# Reading a minibinder's interface with a TetR family regulator

The binder covers a mostly helical surface of a putative TetR family transcriptional regulator from Caenibius, where nonpolar side chains lie among charged ones. It is a 79-residue minibinder that meets this surface with helices 2 and 3.

Target sequence: MSTSSDNTIAPMGRQAQKSLRTRERLIESTITLIRQGGLAAASAKRIADGAGMTWGAAQHHFGSKEQILEAIVARSHESFVSRFADMDASPPVEERIESFLTRMWAHYRSEAYLATIEIIMADRGPEQENIRLTAFEWPNPDHVEMMTRIFGDRGVSPEELLEALIFVHCLLTGLAIQELLENDTGRLEGHLRRCQRMLASILQAEG

Starting binder: SSDLEKSKEAQKIMRKAYKKLKKIIKKNKKDPSKGLEEAYDYIVKVYEENPDKITIRQGTALVLVANILYYRQARKLLR

Backbone model:
Amino acid sequence: MSTSSDNTIAPMGRQAQKSLRTRERLIESTITLIRQGGLAAASAKRIADGAGMTWGAAQHHFGSKEQILEAIVARSHESFVSRFADMDASPPVEERIESFLTRMWAHYRSEAYLATIEIIMADRGPEQENIRLTAFEWPNPDHVEMMTRIFGDRGVSPEELLEALIFVHCLLTGLAIQELLENDTGRLEGHLRRCQRMLASILQAEG
Amino acid sequence: SSDLEKSKEAQKIMRKAYKKLKKIIKKNKKDPSKGLEEAYDYIVKVYEENPDKITIRQGTALVLVANILYYRQARKLLR
């Protein structure tokens, strides 16, 4: 028989677990709707219906649809670095570039990231505001640590490594958009070659 | 004054590139993927031809614009 102290605290813990699972259902309902019919299909009522609740109940967990969309984007960013946890500078740099790009692409082809693309690419204002995407806050210590661990032996500054990561991110996002809209992966080799050429230039030009 | 002139020159290059990307994407409306790939080739060319004036980050900005223009056009045509 377990002690009741951990279990009697569980109403707060059980409520938090229940709230977390409810938030997950709302996120997954939203991703599903976006992937099936684009951002326009993800109305507040449809999101709530897909999660098995009313929109009024959903608002207890997310104050607005926009907060659900923001959570989807935030989660995609948080999971990215973990995909590279077992890479380091041991292999030849050309093999590291290829493995790095393969793992990058695995992230960008995921259903969660494809939904993120539709959220980000929606026309939310003048074309100049969409250019703010280049100001993504990627000066995250985790990204710097990751790039330095994998490519720090190449005599390239951490700033340039981060800029190289952002360039590859944007080019592979273009490939993900092509797959999303045209369902055609025949462009993969060309985009990977452009990324490989740019990375090889950055990682070797300083040496 | 030299730094101001370099910044003005970079802005001029970027404004020309933005206009060119719009034209590349628009002229390829029947084959949006070809338009995006032509846009990327042009962006690499802008970066390579302006090494002291255009940074990696500015090249990335052009990629993002091309992606947005491609998405909007292809979305209308394909979905």

Every structure and effect on binding described here is computed, not measured in an experiment. Each round edits the best design so far and is compared with it.

## Helix 2 and its surroundings

Problem: Is P32E predicted to undermine what the starting binder does well?

Solution: Yes, it undermines predicted binding and is dropped. Pro32, at the start of the binder's helix 2, only grazes the target's Glu182, and glutamate makes no lasting contact. Proline may help start the helix, or an acid may be unwelcome near Glu182, but the contacts settle neither idea.

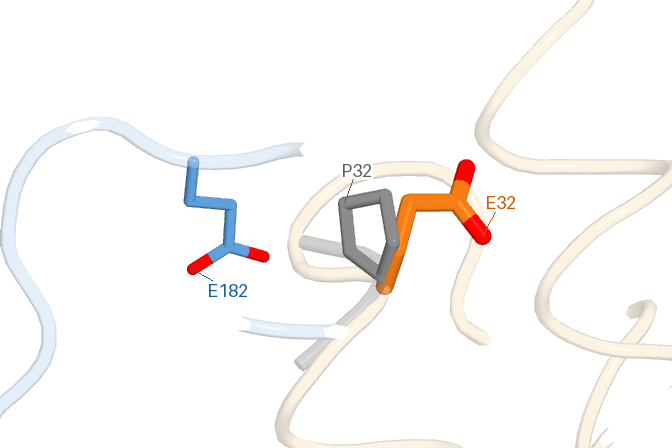
P32E near the target's Glu182, with the old side chain gray, the new one orange and target residues blue. Throughout, dashed lines are the polar contacts of just the one model drawn; the description keeps to bonds found in a majority of the models.

Problem: How do Y40F and I56V together alter predicted recognition of the target?

Solution: Predicted recognition worsens, and neither edit is kept. The binder's Tyr40, in helix 2, lies against the target's Leu171, His191 and Arg194, while Ile56, in helix 3, rests on the target's Glu163 and Ile202. The edits remove a hydroxyl and shorten a nonpolar side chain. The variant cannot be placed reliably on the target, so its contacts are unknown and neither edit can be singled out.

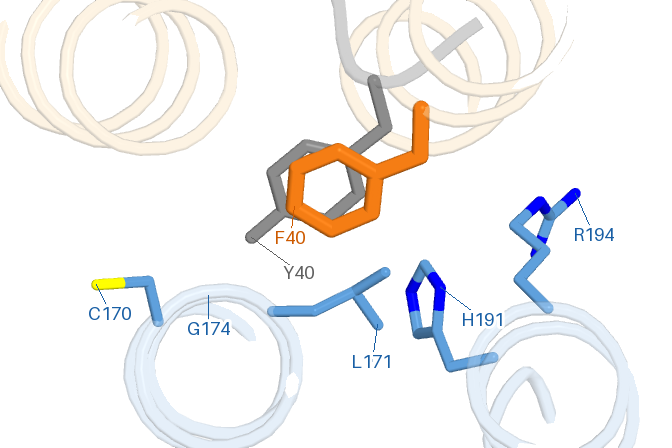
Y40F beside the target's Leu171, His191 and Arg194.

Problem: Would E5D with D41E be a step backward in predicted binding?

Solution: No, the pair is a predicted step forward and is carried on. Binder position 5, in helix 1, has no stable target contact either way. In helix 2, Asp41 forms a salt bridge with the target's Arg194, and the longer Glu41 also reaches Arg197. The binder's Asp31 and Glu37 gain bridges to Arg187 and Arg194, respectively. Glutamate's reach is a plausible cause, though the edits are not tested apart.

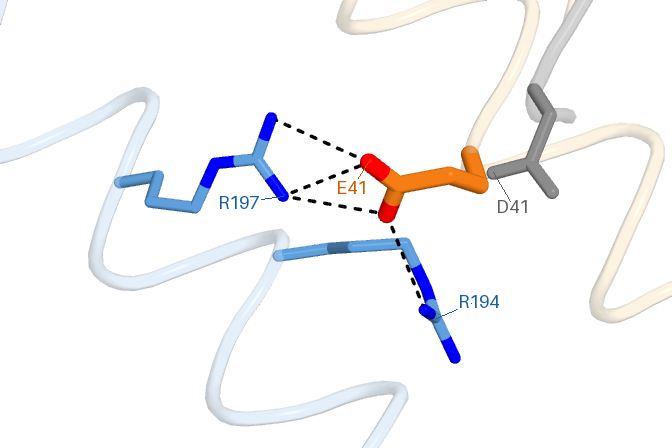
D41E with the target's Arg194 and Arg197.

Problem: Might the S33E variant be expected to bind more poorly?

Solution: Yes, poorer binding is expected, so serine stays. The binder's Ser33, early in helix 2, hydrogen-bonds to the target's Gln178, Glu182 and Asp184. Glutamate retains only the packing against Arg187, and the binder's Tyr70 loses its hydrogen bond to Glu182. A larger, negative side chain probably fits badly among these target acids.

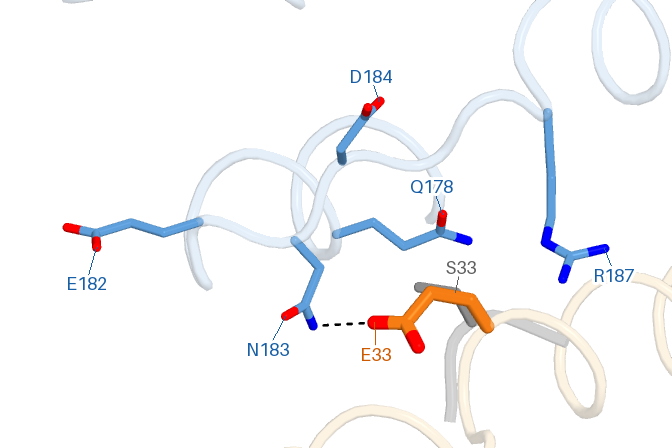
S33E among the target's Gln178, Glu182, Asp184 and Arg187.

## Across helices 2 and 3

Problem: Can you tell whether R75K damages the modelled interface?

Solution: It likely benefits binding, according to the prediction, and is kept. Near the end of the binder's helix 3, Arg75 only brushes the target's Leu181, whereas Lys75 packs against it. Lysine keeps the positive charge, and its slimmer tip may let its hydrocarbon stem settle against the leucine.

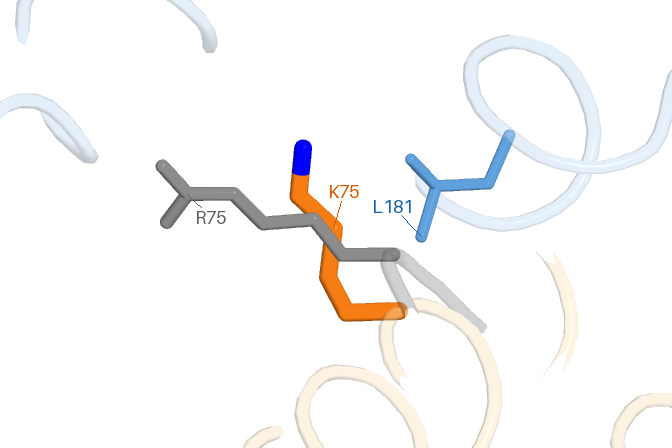
R75K next to the target's Leu181.

Problem: Is E37V predicted to undermine what the best design so far does well?

Solution: Yes, it severely undermines predicted binding and is discarded. The binder's Glu37, in helix 2, forms salt bridges with the target's Arg187 and Arg194. Valine still touches Arg187 but cannot pair with either charge, and the bridge from the binder's Asp31 to Arg187 also disappears. This basic patch appears to need an acidic partner.

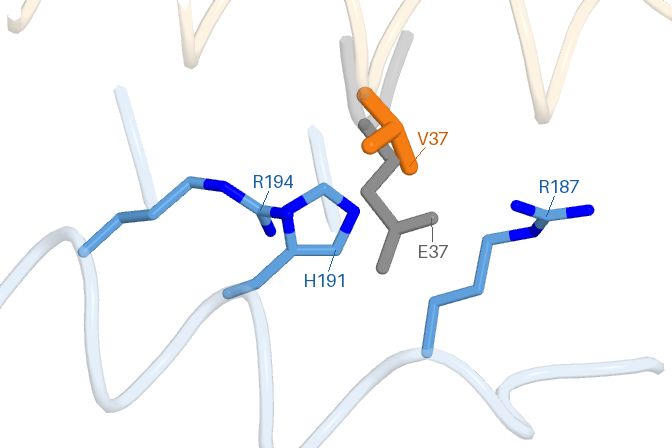
E37V facing the target's Arg187, His191 and Arg194.

Problem: How does G59V alter predicted recognition?

Solution: Predicted recognition improves, and the edit joins the best design so far. Gly59, in the binder's helix 3, hardly reaches the target's Phe167. Valine nestles against both Phe167 and Met198, probably filling a nonpolar space that glycine leaves empty. The binder's Leu64 also gains contact with the target's Arg132.

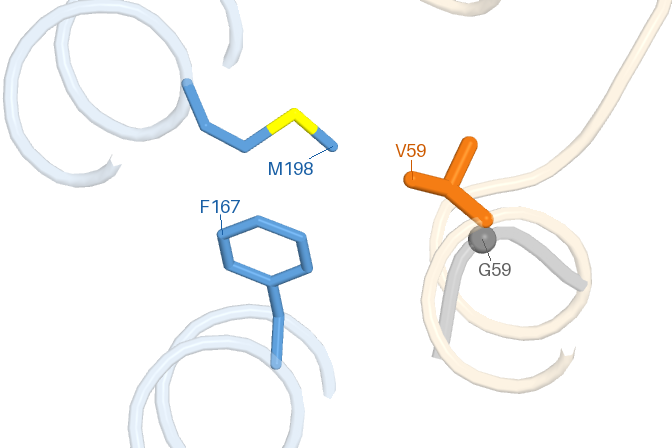
G59V with the target's Phe167 and Met198.

Problem: Would A61I with I68S be a step backward in predicted binding?

Solution: No, the prediction is more like standing still, and the pair is not adopted. Both sit in the binder's helix 3. Ala61 skims the target's Gln128, and isoleucine finds no steady partner. Ile68 leans on the target's Glu127 and Gln128, while serine only grazes Gln128. Packing on this polar edge may matter little, although the edits could offset each other.

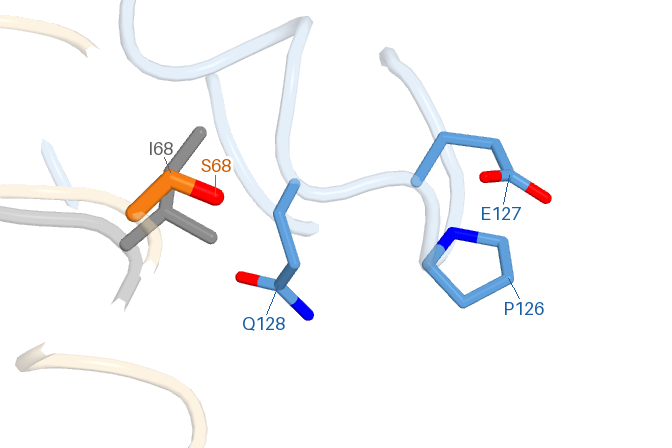
I68S near the target's Pro126, Glu127 and Gln128.

Problem: Might the variant with E37R and N67Q be expected to bind more poorly?

Solution: Yes, far poorer binding is expected, and both edits are dropped. In the binder's helix 2, Arg37 replaces the salt bridges to the target's Arg187 and Arg194 with a positive charge close to Arg187. In helix 3, Gln67 preserves Asn67's hydrogen bond to the target's Cys170 backbone and adds contacts with Leu171 and Gly174. Given E37V, the charge reversal is the likelier cause, but N67Q is not tested alone.

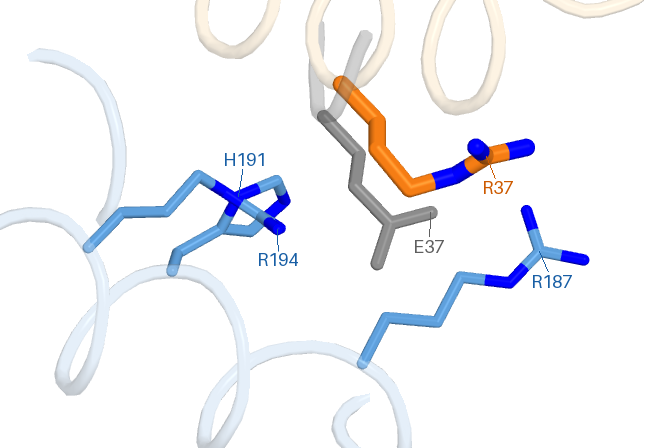
E37R facing the target's Arg187, His191 and Arg194.

## The edges of the interface

Problem: Can you tell whether A61S damages the modelled interface?

Solution: Predicted binding holds about level, and alanine stays. Serine at this position in the binder's helix 3 gives up alanine's faint touch on the target's Gln128. Since isoleucine also finds no partner here, the position seems to contribute little.

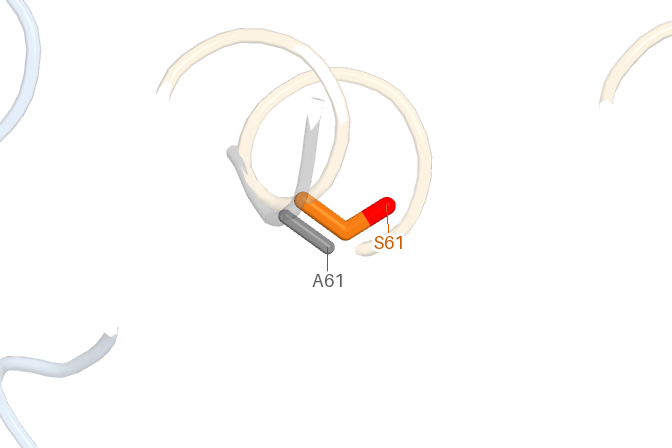
A61S, with no target residue close enough to be drawn.

Problem: Is A74H predicted to undermine what the best design so far does well?

Solution: No, it keeps pace in the prediction, though it is not adopted. Late in the binder's helix 3, histidine packs against the target's Leu181 and Glu182, which Ala74 scarcely reaches. Meanwhile, the binder's Leu78 loses contact with Leu181, and Tyr40 loses its hydrogen bond to the target's Leu171 backbone. Gains and losses may cancel.

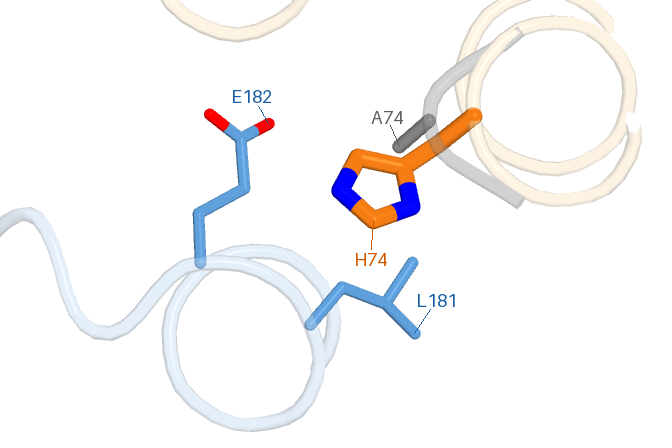
A74H beside the target's Leu181 and Glu182.

Problem: How does S33A alter predicted recognition?

Solution: Predicted recognition is essentially unchanged, so serine remains. In the binder's helix 2, alanine exchanges Ser33's hydrogen bonds to the target's Gln178 and Glu182 for packing against Thr185. Those bonds therefore seem dispensable, suggesting that S33E suffers from its bulk or charge.

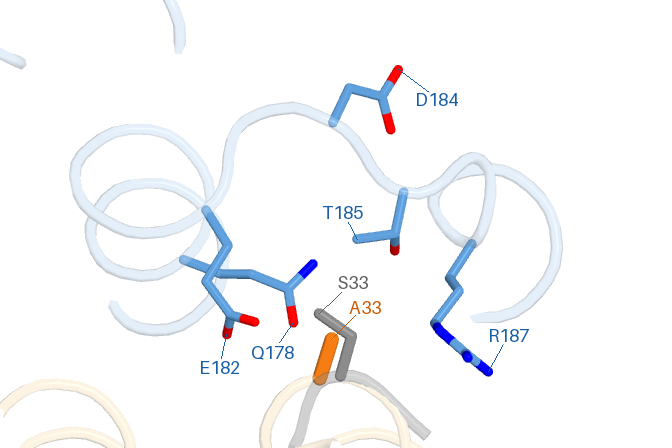
S33A among the target's Gln178, Glu182, Thr185 and Arg187.

## The flank of helix 2 and the middle of helix 3

Problem: Would E41D with V59G be a step backward in predicted binding?

Solution: Yes, predicted binding worsens sharply, and Glu41 and Val59 stay. Both edits restore starting residues. In the binder's helix 2, Asp41 still pairs with the target's Arg194 but no longer with Arg197. In helix 3, Gly59 loses Met198 and only brushes Phe167 on the target. This fits the earlier gains, without showing how much each reversal costs.

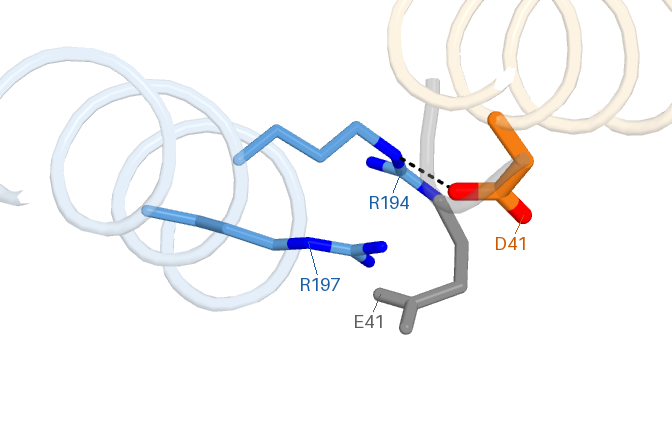
E41D with the target's Arg194 and Arg197.

Problem: Might the V65I variant be expected to bind more poorly?

Solution: No, predicted binding is similar, and valine is retained. Val65, in the binder's helix 3, just touches the target's Gln128, and isoleucine makes no lasting contact. The extra carbon apparently finds nothing on the target to cover.

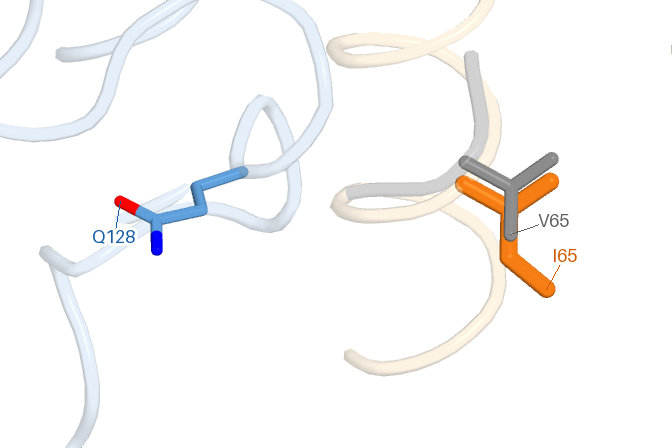
V65I near the target's Gln128.

Problem: Can you tell whether E37H with K45R damages the modelled interface?

Solution: Predicted binding suffers greatly, and neither edit is kept. Both lie in the binder's helix 2. His37 hydrogen-bonds to the target's Gln178 and still packs against Arg187 and His191, but Glu37's salt bridges are gone. Arg45 loses Lys45's slight contact with the target's Arg197, and the binder's Glu41 no longer bridges to that arginine. Losing the acid at 37 fits the other variants there, though K45R may contribute.

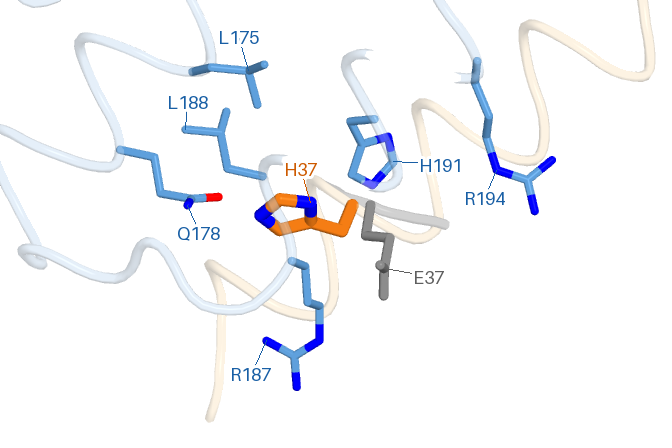
E37H among the target's Gln178, Arg187, His191 and Arg194.

## What this target wants from a binder

The best design overall carries E5D, D41E, G59V and R75K. Its predicted binding is far better than the starting binder's, and its interface is modelled with confidence.

Final binder: SSDLDKSKEAQKIMRKAYKKLKKIIKKNKKDPSKGLEEAYEYIVKVYEENPDKITIRQVTALVLVANILYYRQAKKLLR

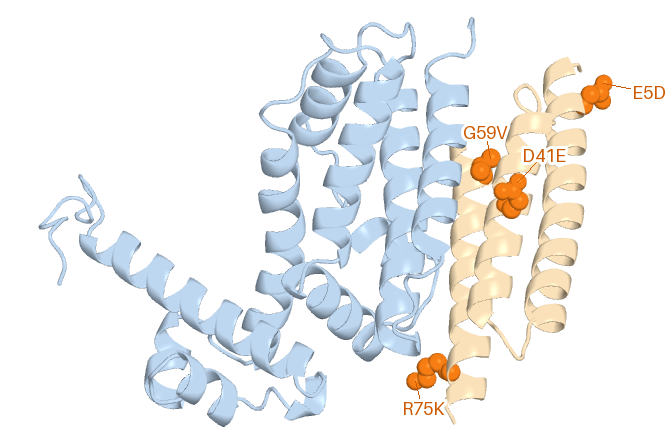
The whole final complex, with the target pale blue, the binder pale orange and side chains that differ from the start as orange spheres.

The predictions favor acidic binder residues opposite the target's Arg187, Arg194 and Arg197. Glu37 matters most clearly, since every variant replacing it fares far worse. Glu41 appears to offer useful reach, and Asp31 and Glu48 extend the charge pairing.

They also favor close nonpolar packing, with the binder's Val59 against the target's Phe167 and Met198, and the stem of Lys75 against Leu181. The binder's Thr60, Val63, Leu64, Asn67, Tyr70 and Tyr71 line the rest of helix 3's contact face, though none is tested alone. Tyr40 and Ile56 are safest left in place, as changing them together leaves no reliable model.

Binder position 33 appears to suit a small, uncharged side chain, while the edits tried at 61, 65, 68 and 74 make little predicted difference. The predictions argue against glutamate at 32 or 33, glycine at 59 and, above all, a neutral or positive residue at 37.